Biochemist: The target is the PAS domain-containing protein from Acetobacteraceae, and the binder is an 84-residue minibinder.
Target: MPNLSFAETGQKNSPIICDDAIVRVHRSGIIELWDDNAVQMFGFAAEEAIGKSLDLIIPEKLRERHWKGWSYVVEQGVTGFNSDRTLTVPALRRNGSQIVVVFNMDIIRNHSGNIDAIKVVFRDIRKQP
Starting design: ESKFFKNKEEFKEFLKEARKILEELKKASDEYTEDQLAEAYVDMHDDFYDFIENNFPGSKNSDEAYDIMQDVMNEFADFIRERQ

A model of the two together, with the target as the first chain:
């Protein structure tokens, strides 16, 4: 007899992944939340990351195009450009090495319906389930 | 012949080579660690990005090239993820 809970049965397509790094970024690009998994994944302590630009983890040559895409998301209220594809990019760690992260974004709106922040959930591609 | 058309032909050759590399990695999947595949991903991403930035200045021309790059890099990422 399988040991299925209602939570497990109701989340067939989205298993809970304990290693996911949760980062919240204000619409301006400034980091507001940086959880313990983000510390482990990227190497920056929360006090180093919070209050800083997301540039912290973006390879320098990629920053201009990243912020172009960011502005589109914030202005248009969409997280993907007509695509359901997994979002994957190189990212920087504190020591300057690059990792490959798979991520998704959720738009956070204030009570007026305006975009306030984006929650980004990262997973290191090498540690996929 | 204009430089725009030459760059498009060079991009087609670059794209063909990138897809060939990805297919070779898929065929020899067992020979590579996750770290090696992630490094190959970063290398290909860098090469794609550099080619596009150097050869397609201007947002509209580069946007189409980046969409194609995104497709290839997503295929690579899917390969890495599915092998696990």
């Amino acid at each position: 007899m399988p040991n299925l809970s209602f939570a497990e049965t109701g989340q067939k397509n989205s298993p809970i992944i304990c290693d996911d790094a949760i980062v919240r970024v204000h619409r301006s690009g400034i980091i507001e939340l940086w959880d313990d998994n983000a510390v482990q994944m990227f190497g920056f302590a929360a006090e180093e990351a919070i209050g800083k630009s997301l540039d912290l983890i973006i390879p320098e040559k990629l920053r201009e195009r990243h912020w172009k895409g960011w502005s589109y998301v914030v202005e248009q209220g969409v997280t993907g450009f007509n695509s359901d594809r997994t979002l994957t990019v190189p990212a920087l760690r504190r020591n300057g090495s690059q990792i490959v992260v798979v991520f998704n974004m959720d738009i956070i709106r204030n009570h007026s319906g305006n975009i306030d922040a984006i929650k980004v959930v990262f997973r290191d591609i090498r540690k996929q389930p | 012949e204009s430089k725009f058309f030459k760059n498009k032909e060079e991009f087609k050759e670059f794209l063909k080579e990138a897809r060939k590399i990805l297919e070779e990695l898929k065929k020899a999947s067992d020979e590579y660690t996750e770290d090696q595949l992630a490094e190959a991903y970063v290398d290909m991403h860098d090469d794609f990005y550099d080619f596009i930035e150097n050869n397609f200045p201007g947002s509209k021309n580069s946007d189409e090239a980046y969409d194609i790059m995104q497709d290839v890099m997503n295929e690579f990422a899917d390969f890495i993820r599915e092998r696990q």
Both the structures and the outcomes are computed, not measured: each change in binding is read from the score a structure prediction model gives that variant's interface. The first variant is V42→L/S62→E. What do the old residues do?

Structural biologist: V42, on the binder's helix 2, only grazes the target's P90, Q98 and V100. S62, on helix 3, has no steady target contact. The variant is expected to be a stronger binder, so both substitutions enter the working design. L42 now sits firmly against P90, Q98 and V100, while E62 makes slight contact with the target's R65. A likely reason is size, since leucine offers more greasy surface than valine. The two changes came together, though, so the share due to each is unknown.

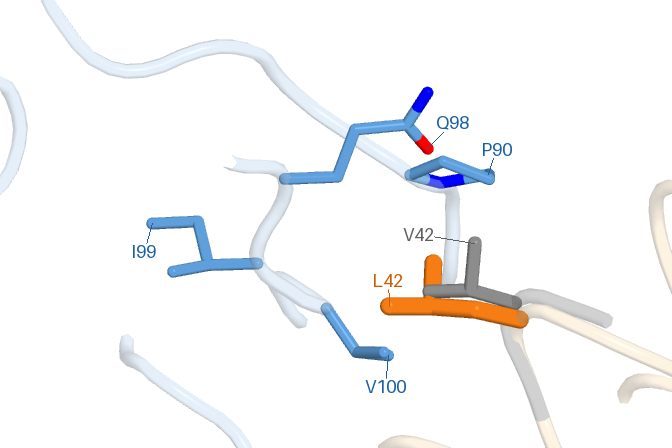
Close-up of V42→L, with the old side chain in gray, the new one in orange and the target's P90, Q98, I99 and V100 in blue. Each close-up shows one of several predicted models, with close polar atoms joined by dashes; a bond that most other predictions lack is treated as absent in the text.

Biochemist: Now E34→Q/L42→G/D63→Q. In the working design, E34 on helix 2 rests on the target's R126, L42 covers P90, Q98 and V100, and D63 on helix 3 forms salt bridges with R65 and K68. How does this variant fare?

Structural biologist: It falls far behind in the prediction, and the working design stays as it was. Q34 still touches R126, but G42 only brushes P90 and Q98, and Q63 has no steady partner. The predicted pose shifts too, and Y49 loses its contacts with the target's K61. The losses at 42 and 63 both fit the result: glycine has no side chain to cover a greasy patch, and glutamine has no charge to offer a basic one. The variant can't say which matters more.

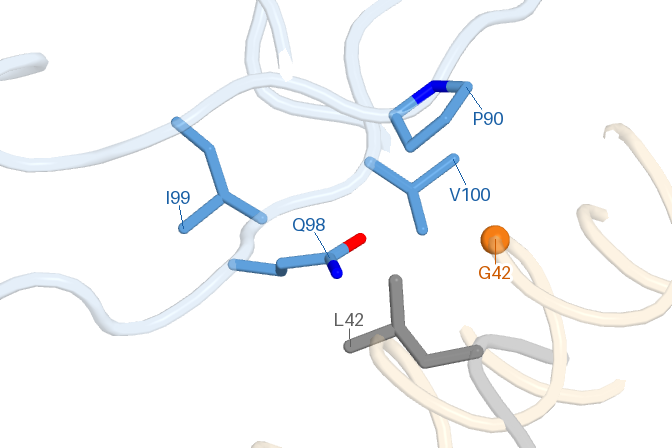
Close-up of L42→G, with the target's P90, Q98, I99 and V100.

Biochemist: Next, two residues on helix 2 trade identities: H45→Y/Y49→H. H45 lies against the target's L62 and P90. Y49 touches K61 and L62, and its side chain hydrogen-bonds to the backbone of K61.

Structural biologist: The prediction sees essentially no difference, so the substitutions are not carried forward. Y45 keeps the contacts with L62 and P90, and H49 keeps both the touch on K61 and L62 and the hydrogen bond to K61's backbone. Histidine and tyrosine are both flat rings with a polar group, which probably explains why either serves at either position.

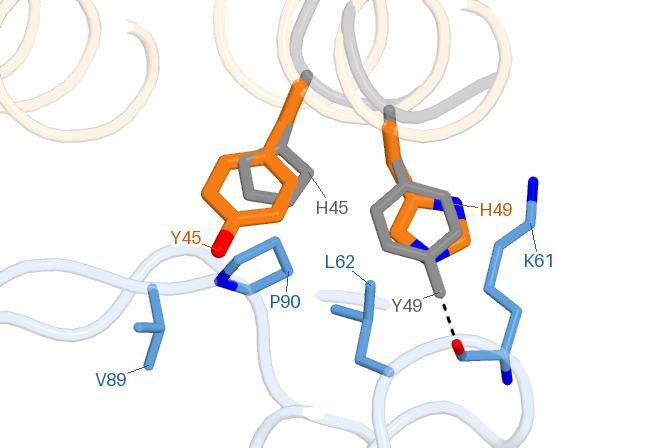
Close-up of Y49→H and H45→Y, with the target's K61, L62, V89 and P90.

Biochemist: What about E62→D/Y66→Q/Q84→W? E62 barely reaches R65, and Y66, also on helix 3, lies against that same arginine. Q84, in the loop at the binder's C-terminal end, touches Q128 and hydrogen-bonds through its side chain to the backbones of I125 and Q128.

Structural biologist: This variant is expected to be a weaker binder, and the working design is unchanged. D62 loses its slight contact, Q66 still touches R65, and W84 rests on Q128 without either hydrogen bond. Tryptophan is bulky and can't replace both of glutamine's polar contacts, which may be part of the cost. Swapping the ring at 66 for an amide may be another part, and nothing here separates them.

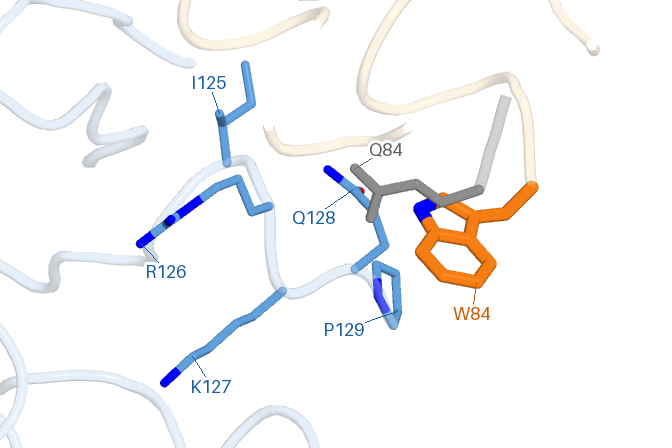
Close-up of Q84→W, with the target's I125, R126, K127, Q128 and P129.

Biochemist: Then D46→N/Y49→F/Q84→H. D46, on helix 2, forms a salt bridge with the target's K61. Y49 contacts K61 and L62 and bonds to K61's backbone, and Q84 holds the backbones of I125 and Q128.

Structural biologist: The predicted binding is about level with the working design, which stays in place. N46 exchanges the salt bridge for a hydrogen bond to K61. F49 still covers K61 and L62 but has lost the hydrogen bond, and H84 only skims Q128. Polarity at 46 and a ring at 49 seem to be enough here. The contacts don't explain why losing Q84's hydrogen bonds costs nothing this time.

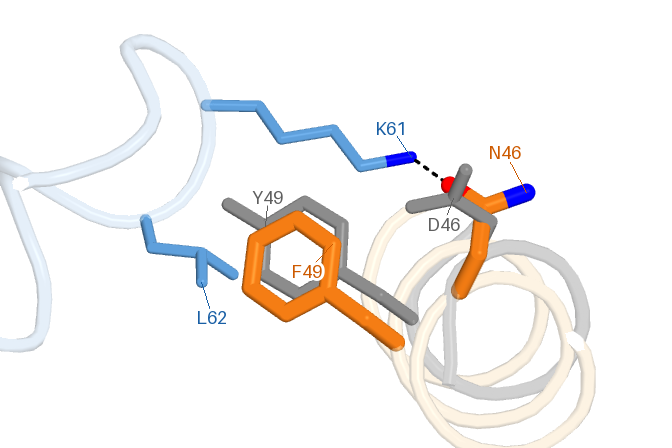
Close-up of Y49→F and D46→N, with the target's K61 and L62.

Biochemist: D46→S/Y66→F takes a smaller polar residue to K61 and strips the hydroxyl from the ring beside R65. Does the prediction move?

Structural biologist: Hardly at all; the two designs come out even, and the working design is kept. S46 hydrogen-bonds to K61 in place of the salt bridge, and F66 lies on R65 as Y66 did. The likely reading is that K61 accepts a neutral polar partner at 46, and that the ring at 66 matters more than its hydroxyl.

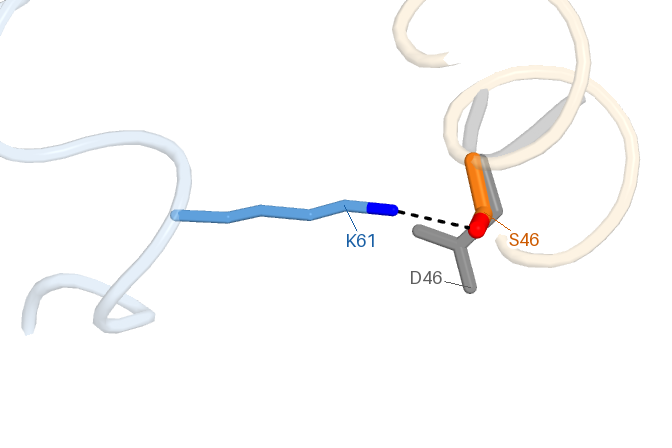
Close-up of D46→S, with the target's K61.

Biochemist: Y66→E/R81→T/Q84→A changes three places on the last helix and the loop after it. Y66 covers R65, R81 lies along V102, I125 and Q128, and Q84 makes its two backbone hydrogen bonds.

Structural biologist: The variant comes out behind in the prediction, so none of it is adopted. E66 does gain a salt bridge with R65, but the one from D63 to R65 disappears. T81 reaches only I125, and A84 keeps a touch on Q128 without the hydrogen bonds. The new charge pair may simply replace the old one, while the shorter side chains at 81 and 84 give up contact. The blame can't be divided among the three.

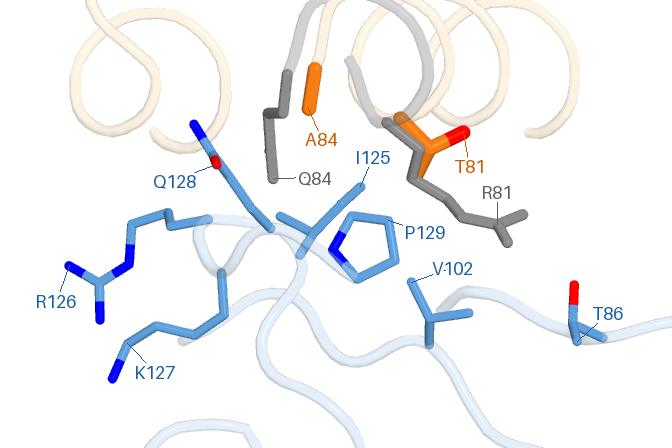
Close-up of R81→T and Q84→A, with the target's T86, V102, I125, R126, K127, Q128 and P129.

Biochemist: Consider E34→A/I80→V/R81→E. E34 touches R126, I80 on helix 3 sits on I125, and R81 spans V102, I125 and Q128. The last substitution reverses a charge.

Structural biologist: No real change is predicted, and the working design remains. A34 still touches R126 and V80 still covers I125. E81 gives up the old contacts and forms a salt bridge with the target's R123. That new pairing of opposite charges may offset what is lost. Elsewhere, F14, E17 and A18 on the binder's helix 1 now meet the target's M1.

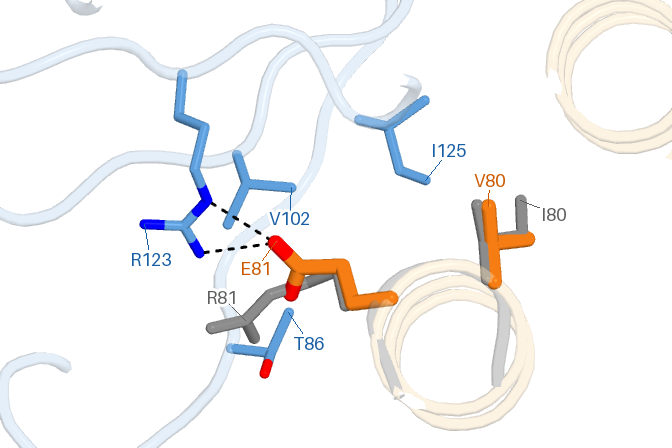
Close-up of R81→E and I80→V, with the old binder laid onto the new pose and the target's T86, V102, R123 and I125.

Biochemist: E34→M/A38→M puts two long, greasy side chains on helix 2, where E34 and A38 both rest on R126.

Structural biologist: This one is predicted to bind less well, and the working design holds. M34 barely meets R126, whereas M38 spreads over V100, I125 and R126. So the variant gains contact at 38 and still loses ground. One plausible reason is that methionine needs more room than alanine has at that spot, but E34→M changed alongside it and could share the cost.

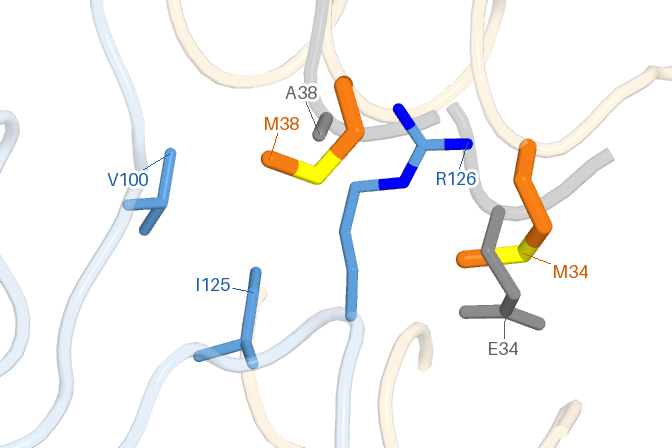
Close-up of A38→M and E34→M, with the target's V100, I125 and R126.

Biochemist: On helix 3, D63→Q/A77→N/I80→Y. D63 has its salt bridges with R65 and K68, A77 touches T88, and I80 sits on I125.

Structural biologist: A much weaker binder is expected, and the substitutions are dropped. Q63 manages a hydrogen bond to R65. N77 leaves T88 for I125 and a hydrogen bond to Q128, and Y80 covers I125 and R126. Meanwhile E34 and A38 lose their hold on R126. The larger side chains at 77 and 80 may push the helices out of place, and the lost charge at 63 may add to the damage. The variant doesn't rank these causes.

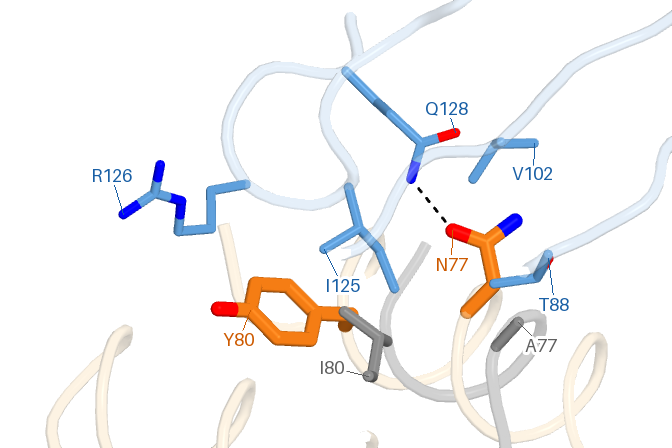
Close-up of A77→N and I80→Y, with the target's T88, V102, I125, R126 and Q128.

Biochemist: Y41→W/E62→M next. Y41, in the middle of helix 2, covers T88, P90 and V100, and its side chain hydrogen-bonds to the backbone of T88. E62 grazes R65.

Structural biologist: The outcome is a near tie, and the working design stays. W41 lies on T88, V89, P90 and V100 but lacks the hydrogen bond, and M62 has no steady contact. Tryptophan's broad ring probably makes up for the missing bond.

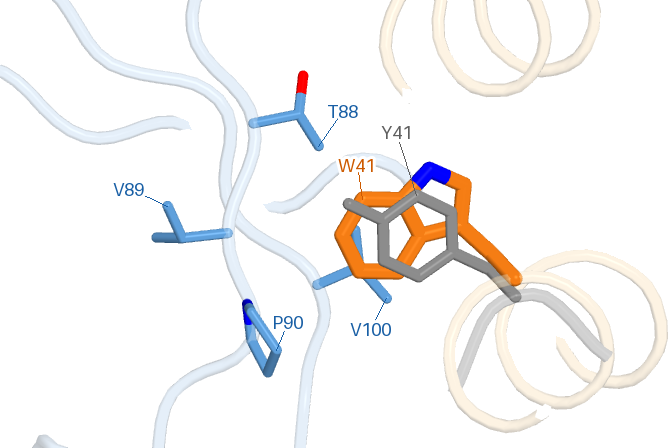
Close-up of Y41→W, with the target's T88, V89, P90 and V100.

Biochemist: With A38→W/R81→A, the small residue facing R126 becomes the largest one available, and the long side chain over V102, I125 and Q128 shrinks to a methyl group.

Structural biologist: It drops far behind in the prediction and is set aside. W38 covers V100, I125 and R126, but E34 loses R126, L42 loses V100 and I80 loses I125. A81 keeps only I125. The likeliest reading is that the bulky ring displaces its neighbors, though R81→A may contribute.

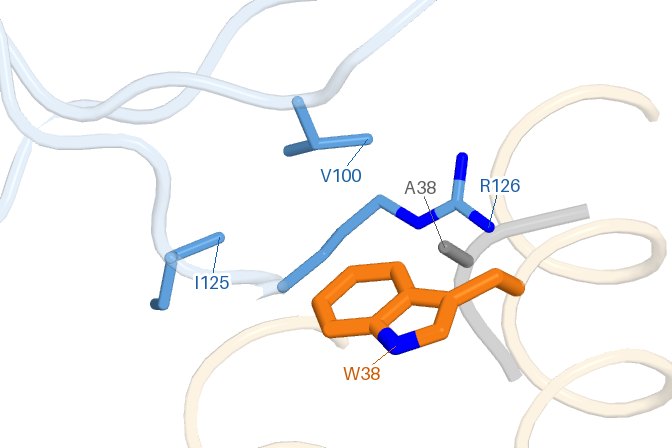
Close-up of A38→W, with the target's V100, I125 and R126.

Biochemist: D46→V/E62→L/I80→T removes the charge facing K61, the acid near R65 and the greasy side chain on I125.

Structural biologist: The predicted loss is large, and the working design doesn't change. V46 touches K61 but can't form a salt bridge or a hydrogen bond with it, L62 has no steady contact, and T80 barely meets I125. The pose shifts, and D35 loses its salt bridge with R126. A greasy residue facing a lysine and a more polar one facing an isoleucine are both poor matches, so either could be responsible.

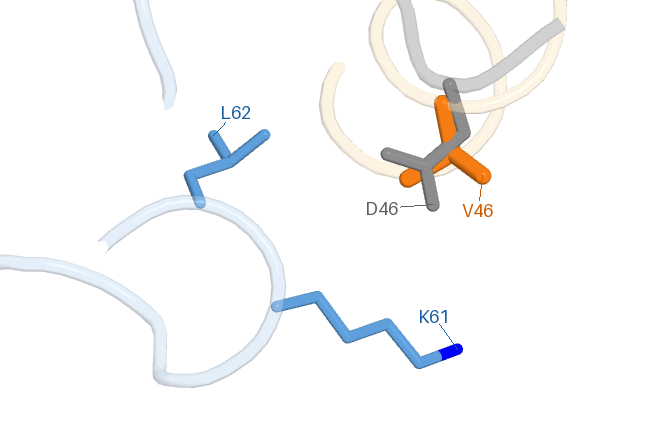
Close-up of D46→V, with the old binder laid onto the new pose and the target's K61 and L62.

Biochemist: Y49→H/Q70→N/R81→E combines two substitutions already seen in other company with one on helix 3, where Q70 barely touches T88. Y49 bonds to K61's backbone, and R81 lies on V102, I125 and Q128.

Structural biologist: This variant comes out ahead in the prediction, and all three substitutions join the working design. H49 keeps every contact Y49 had, and N70 has none that is steady. E81 forms a salt bridge with R123 and still touches I125. The pose shifts, and Q84's backbone gains a hydrogen bond to Q128. Opposite charges at 81 and R123 are an attractive explanation, but R81→E brought no gain in its earlier combination, so the credit stays shared.

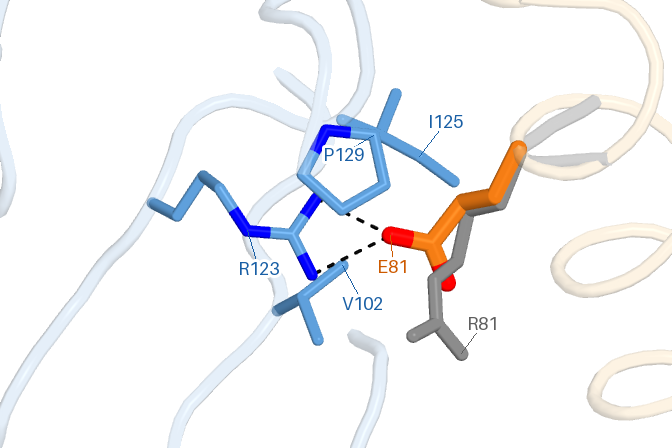
Close-up of R81→E, with the old binder laid onto the new pose and the target's V102, R123, I125 and P129.

Biochemist: Against that updated design, take E34→S/Y41→L/E53→K. E34 touches R126, Y41 covers T88, P90 and V100 and bonds to T88's backbone, and E53, near the end of helix 2, has no steady contact.

Structural biologist: A weaker binder is expected, so the working design stands. S34 barely reaches R126, L41 keeps only V100, and K53 just grazes the target's E64. Losing the ring at 41 gives up the most contact and is the likeliest cause, though the variant doesn't isolate it.

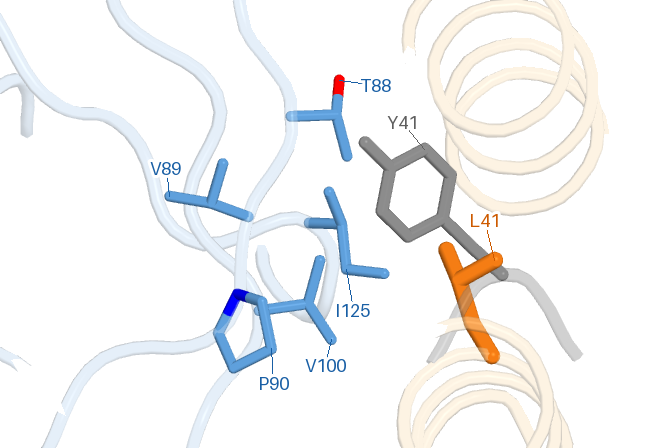
Close-up of Y41→L, with the target's T88, V89, P90, V100 and I125.

Biochemist: E17→T/Y66→F pairs a helix 1 residue that has no steady contact with the ring lying on R65.

Structural biologist: The prediction is level, and the working design is retained. T17 now touches the target's M1, and F66 rests on R65 just as the tyrosine did. Again, the ring appears to do the work at 66 without its hydroxyl.

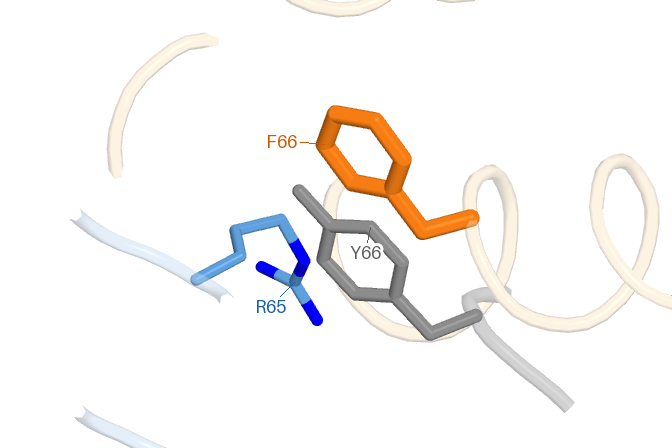
Close-up of Y66→F, with the target's R65.

Biochemist: And Y41→F/H45→Y/D46→S, three neighbors on helix 2? Y41 has its ring contacts and its bond to T88's backbone, H45 touches L62 and P90, and D46 has its salt bridge with K61.

Structural biologist: There is no meaningful difference in predicted binding, so these are not carried forward. F41 keeps T88 and V100 but loses P90 and the hydrogen bond. Y45 covers L62, V89 and P90, and S46 hydrogen-bonds to K61. An aromatic ring at 41 and a polar group at 46 are still present, which probably accounts for the tie.

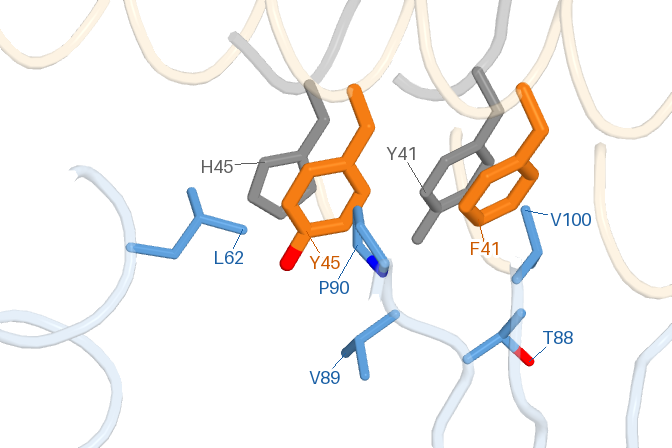
Close-up of Y41→F and H45→Y, with the target's L62, T88, V89, P90 and V100.

Biochemist: Which design is best overall, and how does it differ from the start?

Structural biologist: It is the working design as it now stands, with V42→L, S62→E, Y49→H, Q70→N and R81→E. It is expected to be a stronger binder than the starting design, and its interface is predicted with confidence.
Final design: ESKFFKNKEEFKEFLKEARKILEELKKASDEYTEDQLAEAYLDMHDDFHDFIENNFPGSKNEDEAYDIMNDVMNEFADFIEERQ

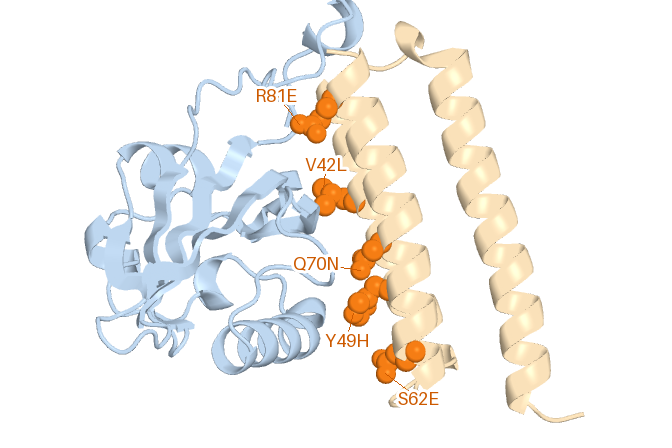
The whole final complex, with the target in pale blue, the binder in pale orange and the side chains that differ from the start shown as orange spheres.

Biochemist: So what does this target want from a binder?

Structural biologist: The predictions favor a greasy and aromatic center on helix 2. Position 41 wants an aromatic ring over T88 and V100: tryptophan and phenylalanine held level, while the variant with leucine fell behind. Position 42 favors leucine against P90, Q98 and V100. Positions 45 and 49 accept tyrosine or histidine, and 49 also accepts phenylalanine.

Biochemist: And around the target's basic residues?

Structural biologist: Position 46 should offer K61 a charge or a hydrogen bond. Aspartate, asparagine and serine all serve, while valine appeared in a much weaker variant. D35 and D50 form salt bridges with R126 and K61, and since neither was varied, keeping them is the cautious choice. D63 looks worth keeping for R65, as both variants with glutamine there fell far behind, though never with that change alone. Position 66 favors a tyrosine or phenylalanine ring on R65. Glutamate at 81 can pair with R123, but its benefit depends on what accompanies it or remains unproven.

Biochemist: What should a designer avoid?

Structural biologist: Bulk at 38, where both larger residues came with losses despite touching more of the target. At 80, isoleucine or valine suits I125, while the variants with tyrosine and threonine did much worse. Alanine is the safer choice at 77, on the evidence of a single mixed variant. Position 84 is less clear: glutamine makes the most hydrogen bonds, yet histidine was tolerated. Position 34 is also ambiguous, since alanine held level while the variants with glutamine, methionine and serine lost ground. The broader lesson is that added contact helps only when the side chain fits its surroundings and its chemistry matches the residue it faces.